Designing a minibinder against a YjbH domain-containing protein

The target was a YjbH domain-containing protein from Vibrio parahaemolyticus, possibly just one domain of it.

Target sequence: QPEQLSDVDWERVTEELDKIAGYQNTQLYVDENTVSIVGEQKKYRDRNEAHEKAAAILYNEMPNNIDTFTINERSRGLIGDQTVISKEKYRDFAEVNYINPNIEDATSTS

The site was mostly helical, mixing charged and nonpolar side chains. The binder, a 72-residue minibinder, faced it with two helices.

Starting design: SLEELKELRKEVMEIKEKLREKIRKLKEELARAKKNGESKEKIEKVEKEIEEVRRVSRKYQLAIIVLDDIIN

Here is the predicted structure of the unmutated complex.
């Protein structure tokens, strides 16, 4: 885990989001304490599974000052659903449950 | 082999569980220190210990996610 945003290996994060979480052609944005991904889901039909994997990647790869992850799903060139994941709620759920956490408890969709 | 990957997953899970238990104990220590009005230095030391264990724990959590994807 890097100490600050300038230490993040963005190429590795992009590769992990593609190969593990199934988000292709991913763009990553940072605004203050929020990291947002915009990507096209090509691997998982169950979006909770994809969201949980993306959260695990971002939780591991982002510095501690990032407190929010957003996943913005692109389909046919248009950005559709946005899922907002609280890092703290995801962390707390993961610390209690050593089976893959239920990401729905840590997310809100708008 | 698949059997070797399953054994590795078991080892990773055992380590993750130990890290989870360590975080639980540190959280209890932190709560007690705050209740007892212990020094800011003591409280910050325990908070730093929790963060260090969390840093390791998140790596193991990701490893489990990757192993489950390969195995299943």
């Amino acid at each position: 885990q890097p100490e600050q945003l300038s230490d993040v290996d963005w190429e590795r994060v992009t590769e992990e989001l593609d190969k593990i979480a199934g988000y292709q052609n991913t763009q990553l944005y940072v605004d203050e304490n929020t990291v947002s991904i915009v990507g096209e889901q090509k691997k998982y039909r169950d979006r909770n599974e994809a969201h949980e994997k993306a959260a695990a990647i971002l939780y591991n790869e982002m510095p501690n000052n990032i407190d929010t992850f957003t996943i913005n799903e692109r389909s046919r060139g248009l950005i559709g659903d946005q899922t907002v994941i609280s890092k703290e709620k995801y962390r707390d759920f993961a610390e209690v449950n050593y089976i893959n956490p239920n990401i729905e408890d840590a997310t809100s969709t708008s | 082999s698949l059997e070797e990957l399953k054994e590795l997953r078991k080892e990773v899970m055992e380590i993750k569980e130990k890290l989870r238990e360590k975080i639980r104990k540190l959280k209890e220590e932190l709560a007690r220190a705050k209740k007892n009005g212990e020094s800011k230095e003591k409280i910050e030391k325990v908070e730093k210990e929790i963060e260090e264990v969390r840093r390791v724990s998140r790596k193991y959590q990701l490893a489990i996610i990757v192993l489950d994807d390969i195995i299943n």

Initially, the binder's first helix lay against the target's Ala94, Glu95 and Tyr98, while its second ran from the target's Arg91, past Ala56 and Ile57, to Ile20 and Lys43. All structures and binding effects here were model predictions, and experiments might show otherwise. Each step made one or more swaps in the best binder so far, called the parent.

1. With E17G, in the first helix, the binder was predicted to bind more tightly. Its Glu17 had rested against the target's Tyr98, whereas glycine made no lasting contact. Glycine also tends to destabilize helices, so neither contacts nor chemistry readily explained the gain. This variant became the parent.

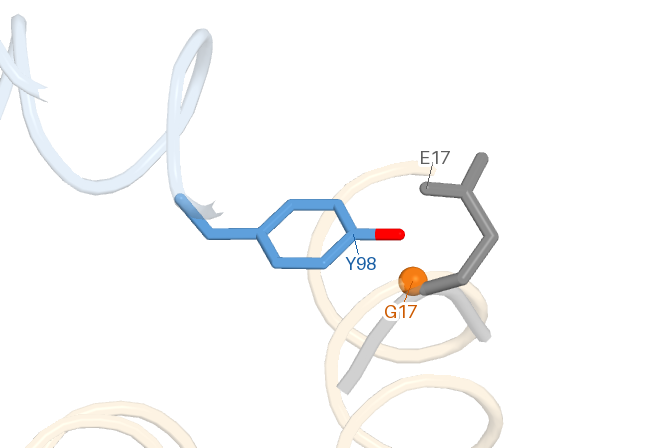
E17G beside the target's Tyr98, with the old side chain gray, the new one orange and target residues blue. In every panel, a dashed line is a polar contact in that particular model; the text follows the consensus of the predictions, so the two can differ.

2. R55E and R58Q, in the second helix, were together expected to enhance affinity. Binder position 55 only grazed the target, before and after. Arg58 had hydrogen-bonded to the target's Gln1, Tyr59 and Asn64; Gln58 lay against Tyr59 and made a backbone hydrogen bond with Asn60. The binder's Ile65 also gained contact with the target's Ile99. Shedding positive charge near the target's Arg91 may have helped, though neither swap was tested alone. Both were kept.

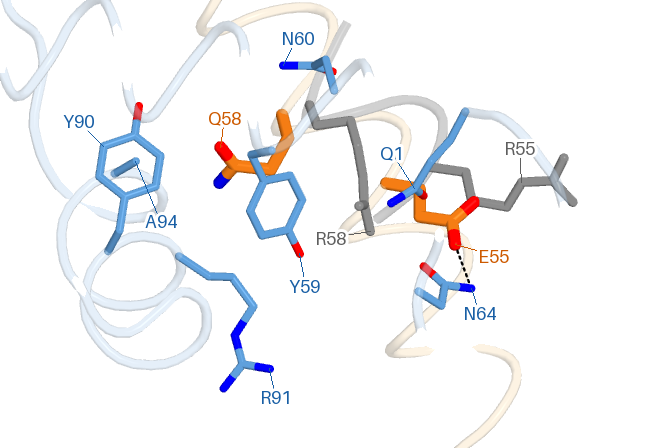
R58Q and R55E with the target's Gln1, Tyr59, Asn60, Asn64 and Arg91.

3. M13L with R20Y, in the first helix, left predicted binding about the same. Leu13 lost methionine's contacts with the target's Tyr98 and Asn100. Tyr20 still lay against the target's Glu95 and Val96, but lacked arginine's hydrogen bond to the Val96 backbone. The salt bridge from the binder's Lys27 to Glu95 also disappeared, as did its Ile65 contact with Ile99. These losses were apparently minor or offset, and the parent stayed.

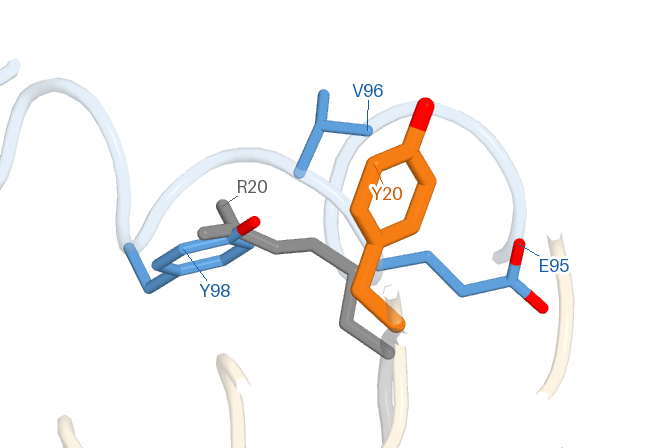
R20Y with the target's Glu95, Val96 and Tyr98.

4. R54N made the design far less likely to bind, by the model. In the second helix, Arg54 had formed salt bridges with the target's Asp92 and Glu95 while lying against Arg91, despite their like charges. The variant could not be placed reliably on the target. Short, neutral asparagine presumably lacked the reach and charge for this acidic patch, and the swap was discarded.

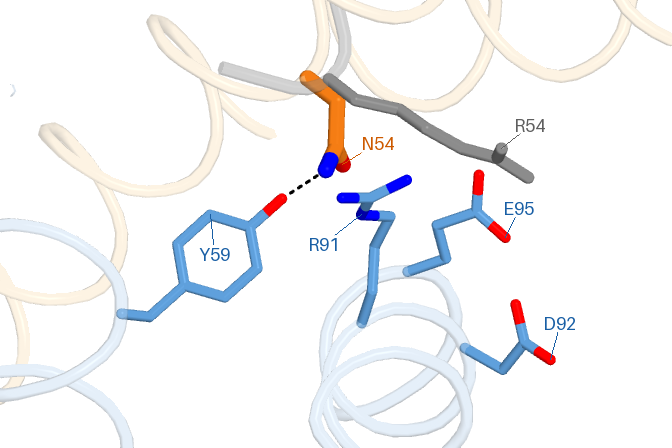
R54N with the target's Tyr59, Arg91, Asp92 and Glu95.

5. The Q58Y variant was predicted to bind much more weakly. The binder's Gln58 had sat against the target's Tyr59 and Asn60, and with tyrosine no dependable arrangement emerged. A rigid ring may have been too bulky there. Glutamine remained.

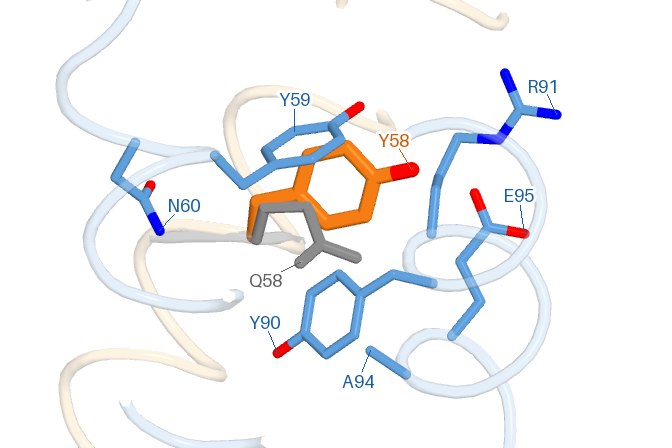
Q58Y laid onto the earlier design's pose, with the target's Tyr59, Asn60, Tyr90 and Arg91.

6. Combining R9Q, R20M and Q61L was expected to reduce affinity sharply. In the first helix, Arg9 had skimmed target residues 100 to 102, and Arg20 had hydrogen-bonded to the Val96 backbone; in the second, Gln61 had touched the target's Ala94. The new binding position was uncertain. Step 3 had tolerated losing that hydrogen bond, so its loss alone seemed an insufficient explanation. All three swaps were dropped.

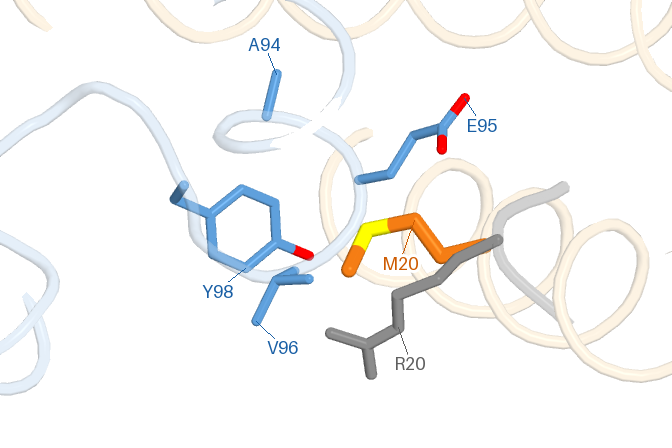
R20M with the target's Ala94, Glu95, Val96 and Tyr98.

7. K27R plus R54M left the binder, by the model, much less likely to bind. Its Lys27 and Arg54 had both paired with the target's Glu95, and the variant found no reliable placement. Position 27 stayed positive while position 54 became neutral, which suggested, alongside step 4, that a long side chain at 54 could not substitute for charge. Still, K27R might have contributed. The parent was unchanged.

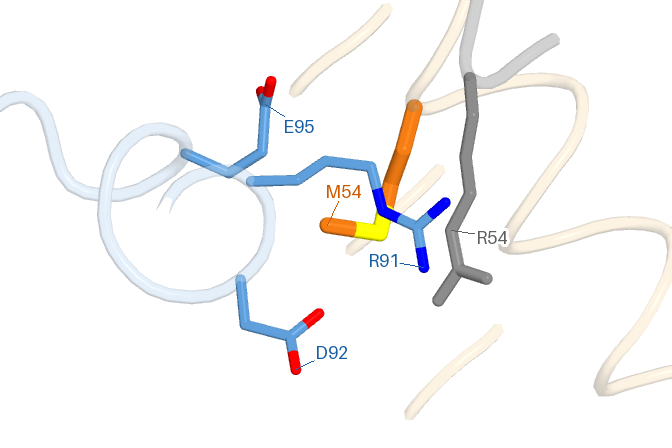
R54M with the target's Arg91, Asp92 and Glu95.

8. Carrying L62F, D69Y and I71T in its second helix, the binder was predicted to bind more tightly. Phe62 covered the same target residues as leucine, Ala56, Ile57 and Asn60, perhaps more fully. Tyr69 traded aspartate's salt bridge with the target's Lys43 and hydrogen bond with Tyr44 for packing against Lys19 and Ile20. Position 71 stayed out of contact. Further along, the binder's Glu55 gained a hydrogen bond to the target's Tyr59, and its Gln58 gave up the bond to Asn60 for one to the Arg91 backbone. Broader nonpolar contact plausibly helped, and all three swaps entered the parent.

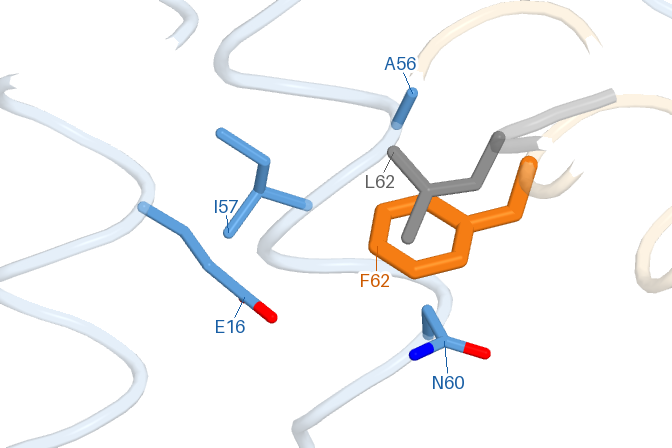
L62F with the target's Glu16, Ala56, Ile57 and Asn60.

9. For K16M with I23V, in the first helix, a large drop in affinity was expected. The binder's Lys16 had hydrogen-bonded to the target's Ala94 backbone, and both it and Ile23 had leaned on Glu95. Methionine cannot donate that bond, and valine is shorter than isoleucine. With no trustworthy complex to inspect, either could have been responsible, and neither was kept.

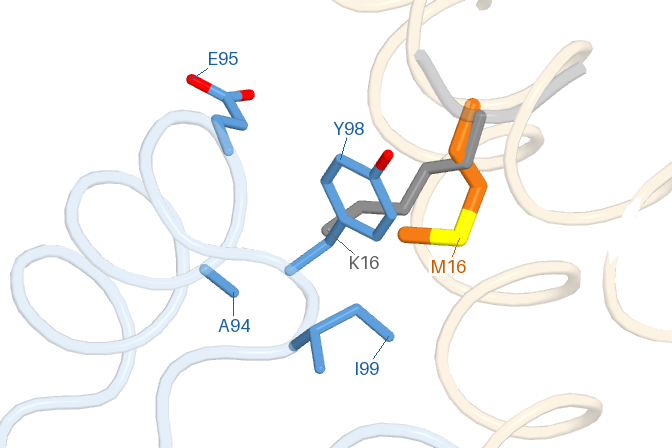
K16M with the target's Ala94, Glu95, Tyr98 and Ile99.

10. The model judged E55Y with I65F far less likely to bind. The binder's Glu55 had bonded to the target's Tyr59 and Arg91, while Ile65 had lightly touched the target's Ile20, Lys53, Ala56 and Tyr90. The variant's placement was unresolved. Losing a salt bridge, crowding the interface with rings, or both might have explained it. The parent stood.

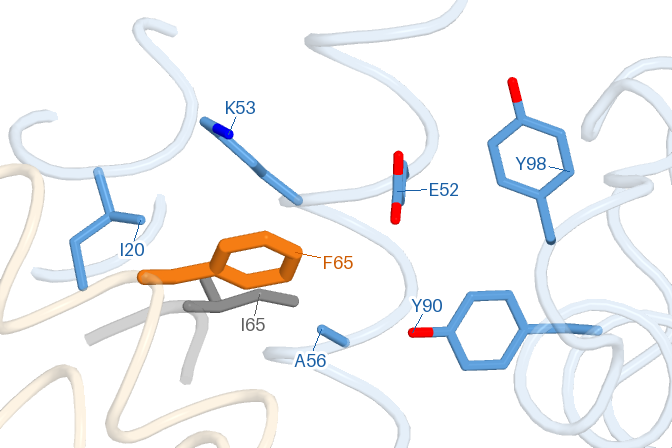
I65F with the target's Ile20, Lys53, Ala56 and Tyr90.

11. G17E and N72T together were expected to enhance affinity. The restored Glu17 only brushed the target's Tyr98, and the binder's terminal residue 72 made no lasting contact in either form. Contacts therefore explained little. Since this reversed step 1, any advantage of glycine may have depended on context, or been outweighed by N72T. Both swaps were carried forward.

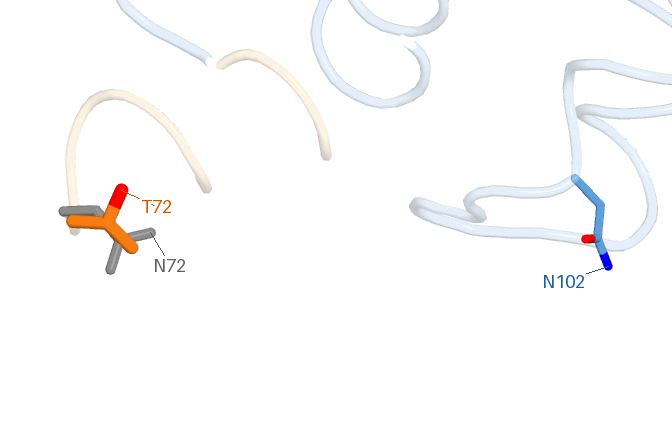
N72T with the target's Asn102.

12. With Q58R and Y69N, the binder was predicted to bind far more weakly. Arg58 regained its hydrogen bond to the target's Gln1 but lost glutamine's contact with Arg91. Asn69 still touched the target's Ile20 and hydrogen-bonded to Lys43, but left Lys19. Elsewhere, the binder's Glu51, Arg54 and Glu55 lost bonds to the target's Arg91, Glu88 and Tyr59, respectively. The new hydrogen bonds apparently did not compensate, and the pair was rejected.

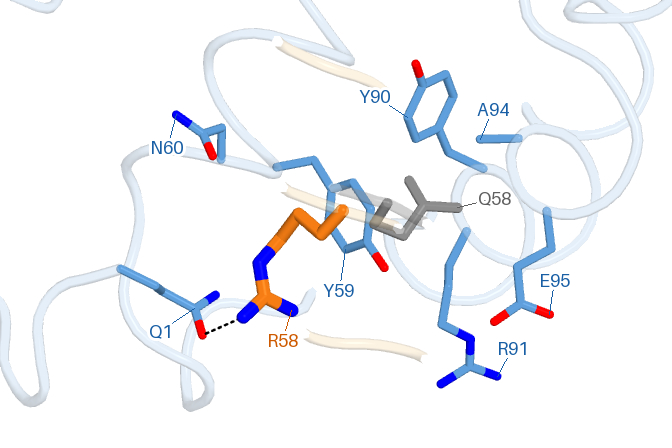
Q58R with the target's Gln1, Tyr59, Asn60 and Arg91.

13. Y69M alone was expected to reduce affinity greatly. Where the binder's tyrosine had packed against the target's Lys19 and Ile20, methionine merely grazed these, Lys43 and Tyr44. The same distant bonds vanished as in step 12. A broad ring here thus seemed to steady the whole second helix, which a flexible nonpolar chain did not. Tyrosine was retained.

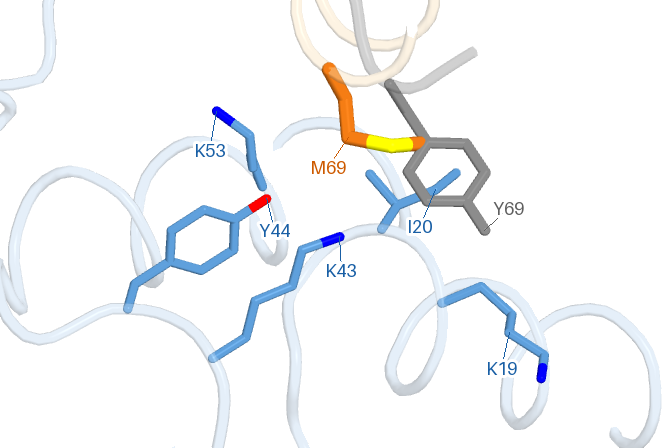
Y69M with the target's Lys19, Ile20, Lys43 and Tyr44.

14. After K27T and E55Q, binding was much less likely, by the model. The binder's Lys27 had by then only skimmed the target's Glu95, whereas Glu55 had engaged Tyr59 and formed a salt bridge with Arg91. The variant could not be positioned with confidence. Glutamine preserves glutamate's shape without its charge, pointing to the salt bridge, though K27T could not be excluded. Neither swap survived.

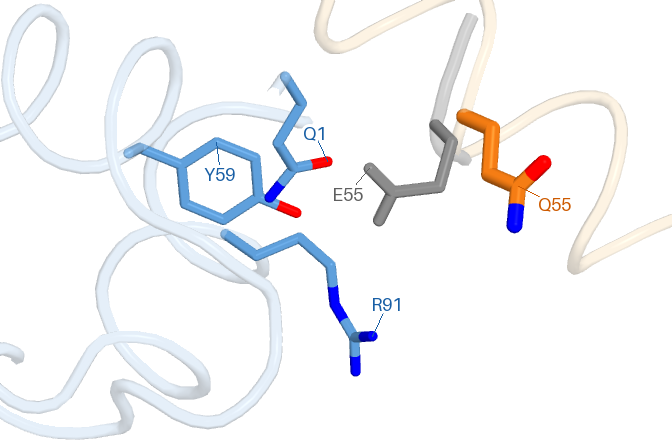
E55Q with the target's Gln1, Tyr59 and Arg91.

15. The trio R20Q, K59M and I64T was predicted to bind much more weakly. Binder position 20 moved from the target's Val96 to Glu95 and hydrogen-bonded to the Ala94 backbone, while the binder's Lys16 lost its own bond there. Binder positions 59 and 64 lost faint contacts, with Gln1 and Asn60 and with Tyr98, respectively. The binder's Met13 also left Tyr98, and its Glu51 left Arg91. These scattered losses suggested a shifted interface, without implicating one swap. The parent remained.

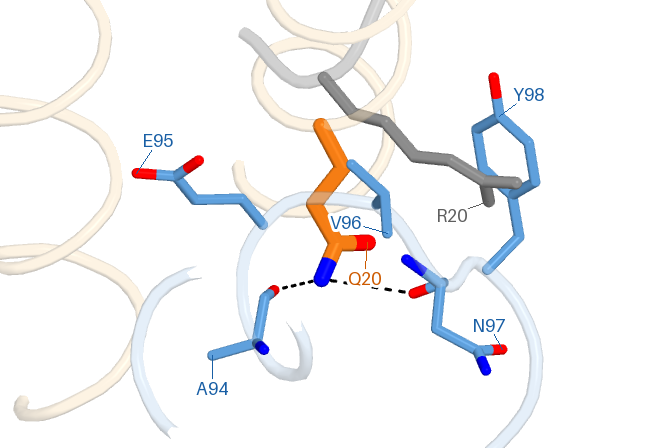
R20Q with the target's Ala94, Glu95, Val96 and Tyr98.

16. R20K, F62L and D68T were expected to reduce affinity steeply. The binder's Arg20 had touched the target's Val96, Phe62 had covered Ala56, Ile57 and Asn60, and Asp68 had paired with Lys53. No convincing complex formed. Less nonpolar surface and a lost salt bridge were plausible causes, but could not be separated from R20K. These swaps were set aside.

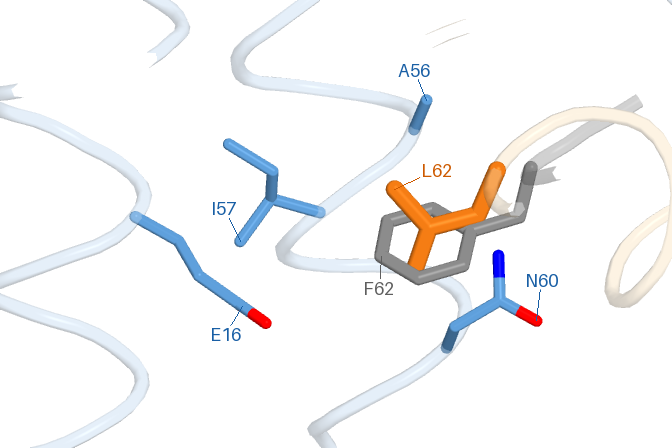
F62L with the target's Glu16, Ala56, Ile57 and Asn60.

The best design came from step 11. It differed from the start by R55E, R58Q, L62F, D69Y, I71T and N72T, and was predicted to bind far more tightly, with a confidently modelled interface.

Final design: SLEELKELRKEVMEIKEKLREKIRKLKEELARAKKNGESKEKIEKVEKEIEEVREVSQKYQFAIIVLDYITT

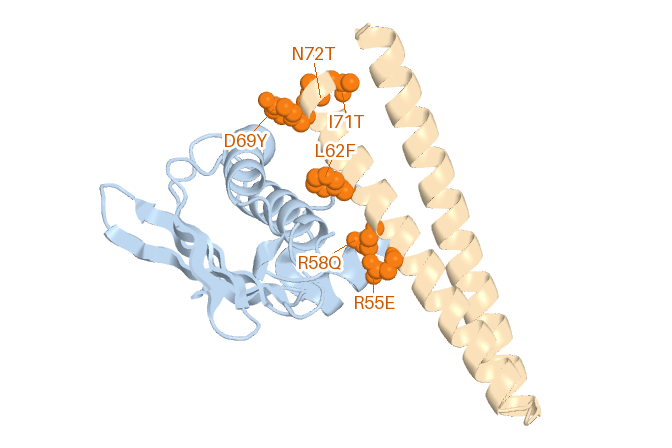
The whole final complex, with the target pale blue, the binder pale orange and side chains differing from the start as orange spheres.

For this target, the predictions favored an interface carried mainly by the second helix. Single swaps gave the clearest evidence: binder position 54 needed a long, positive side chain for the target's Glu88, Asp92 and Glu95; position 58 suited glutamine beside Tyr59 and Arg91; and position 69 suited an aromatic ring against Lys19 and Ile20.

Combined swaps more tentatively favored the binder's Glu55 beside the target's Arg91, Phe62 over Ala56 and Ile57, Asp68 opposite Lys53, and Lys16 at the Ala94 backbone. The predictions argued against neutralizing binder position 54 or 55, placing a bulky ring at 58 and possibly 65, or exchanging the ring at 69 for a small or flexible side chain.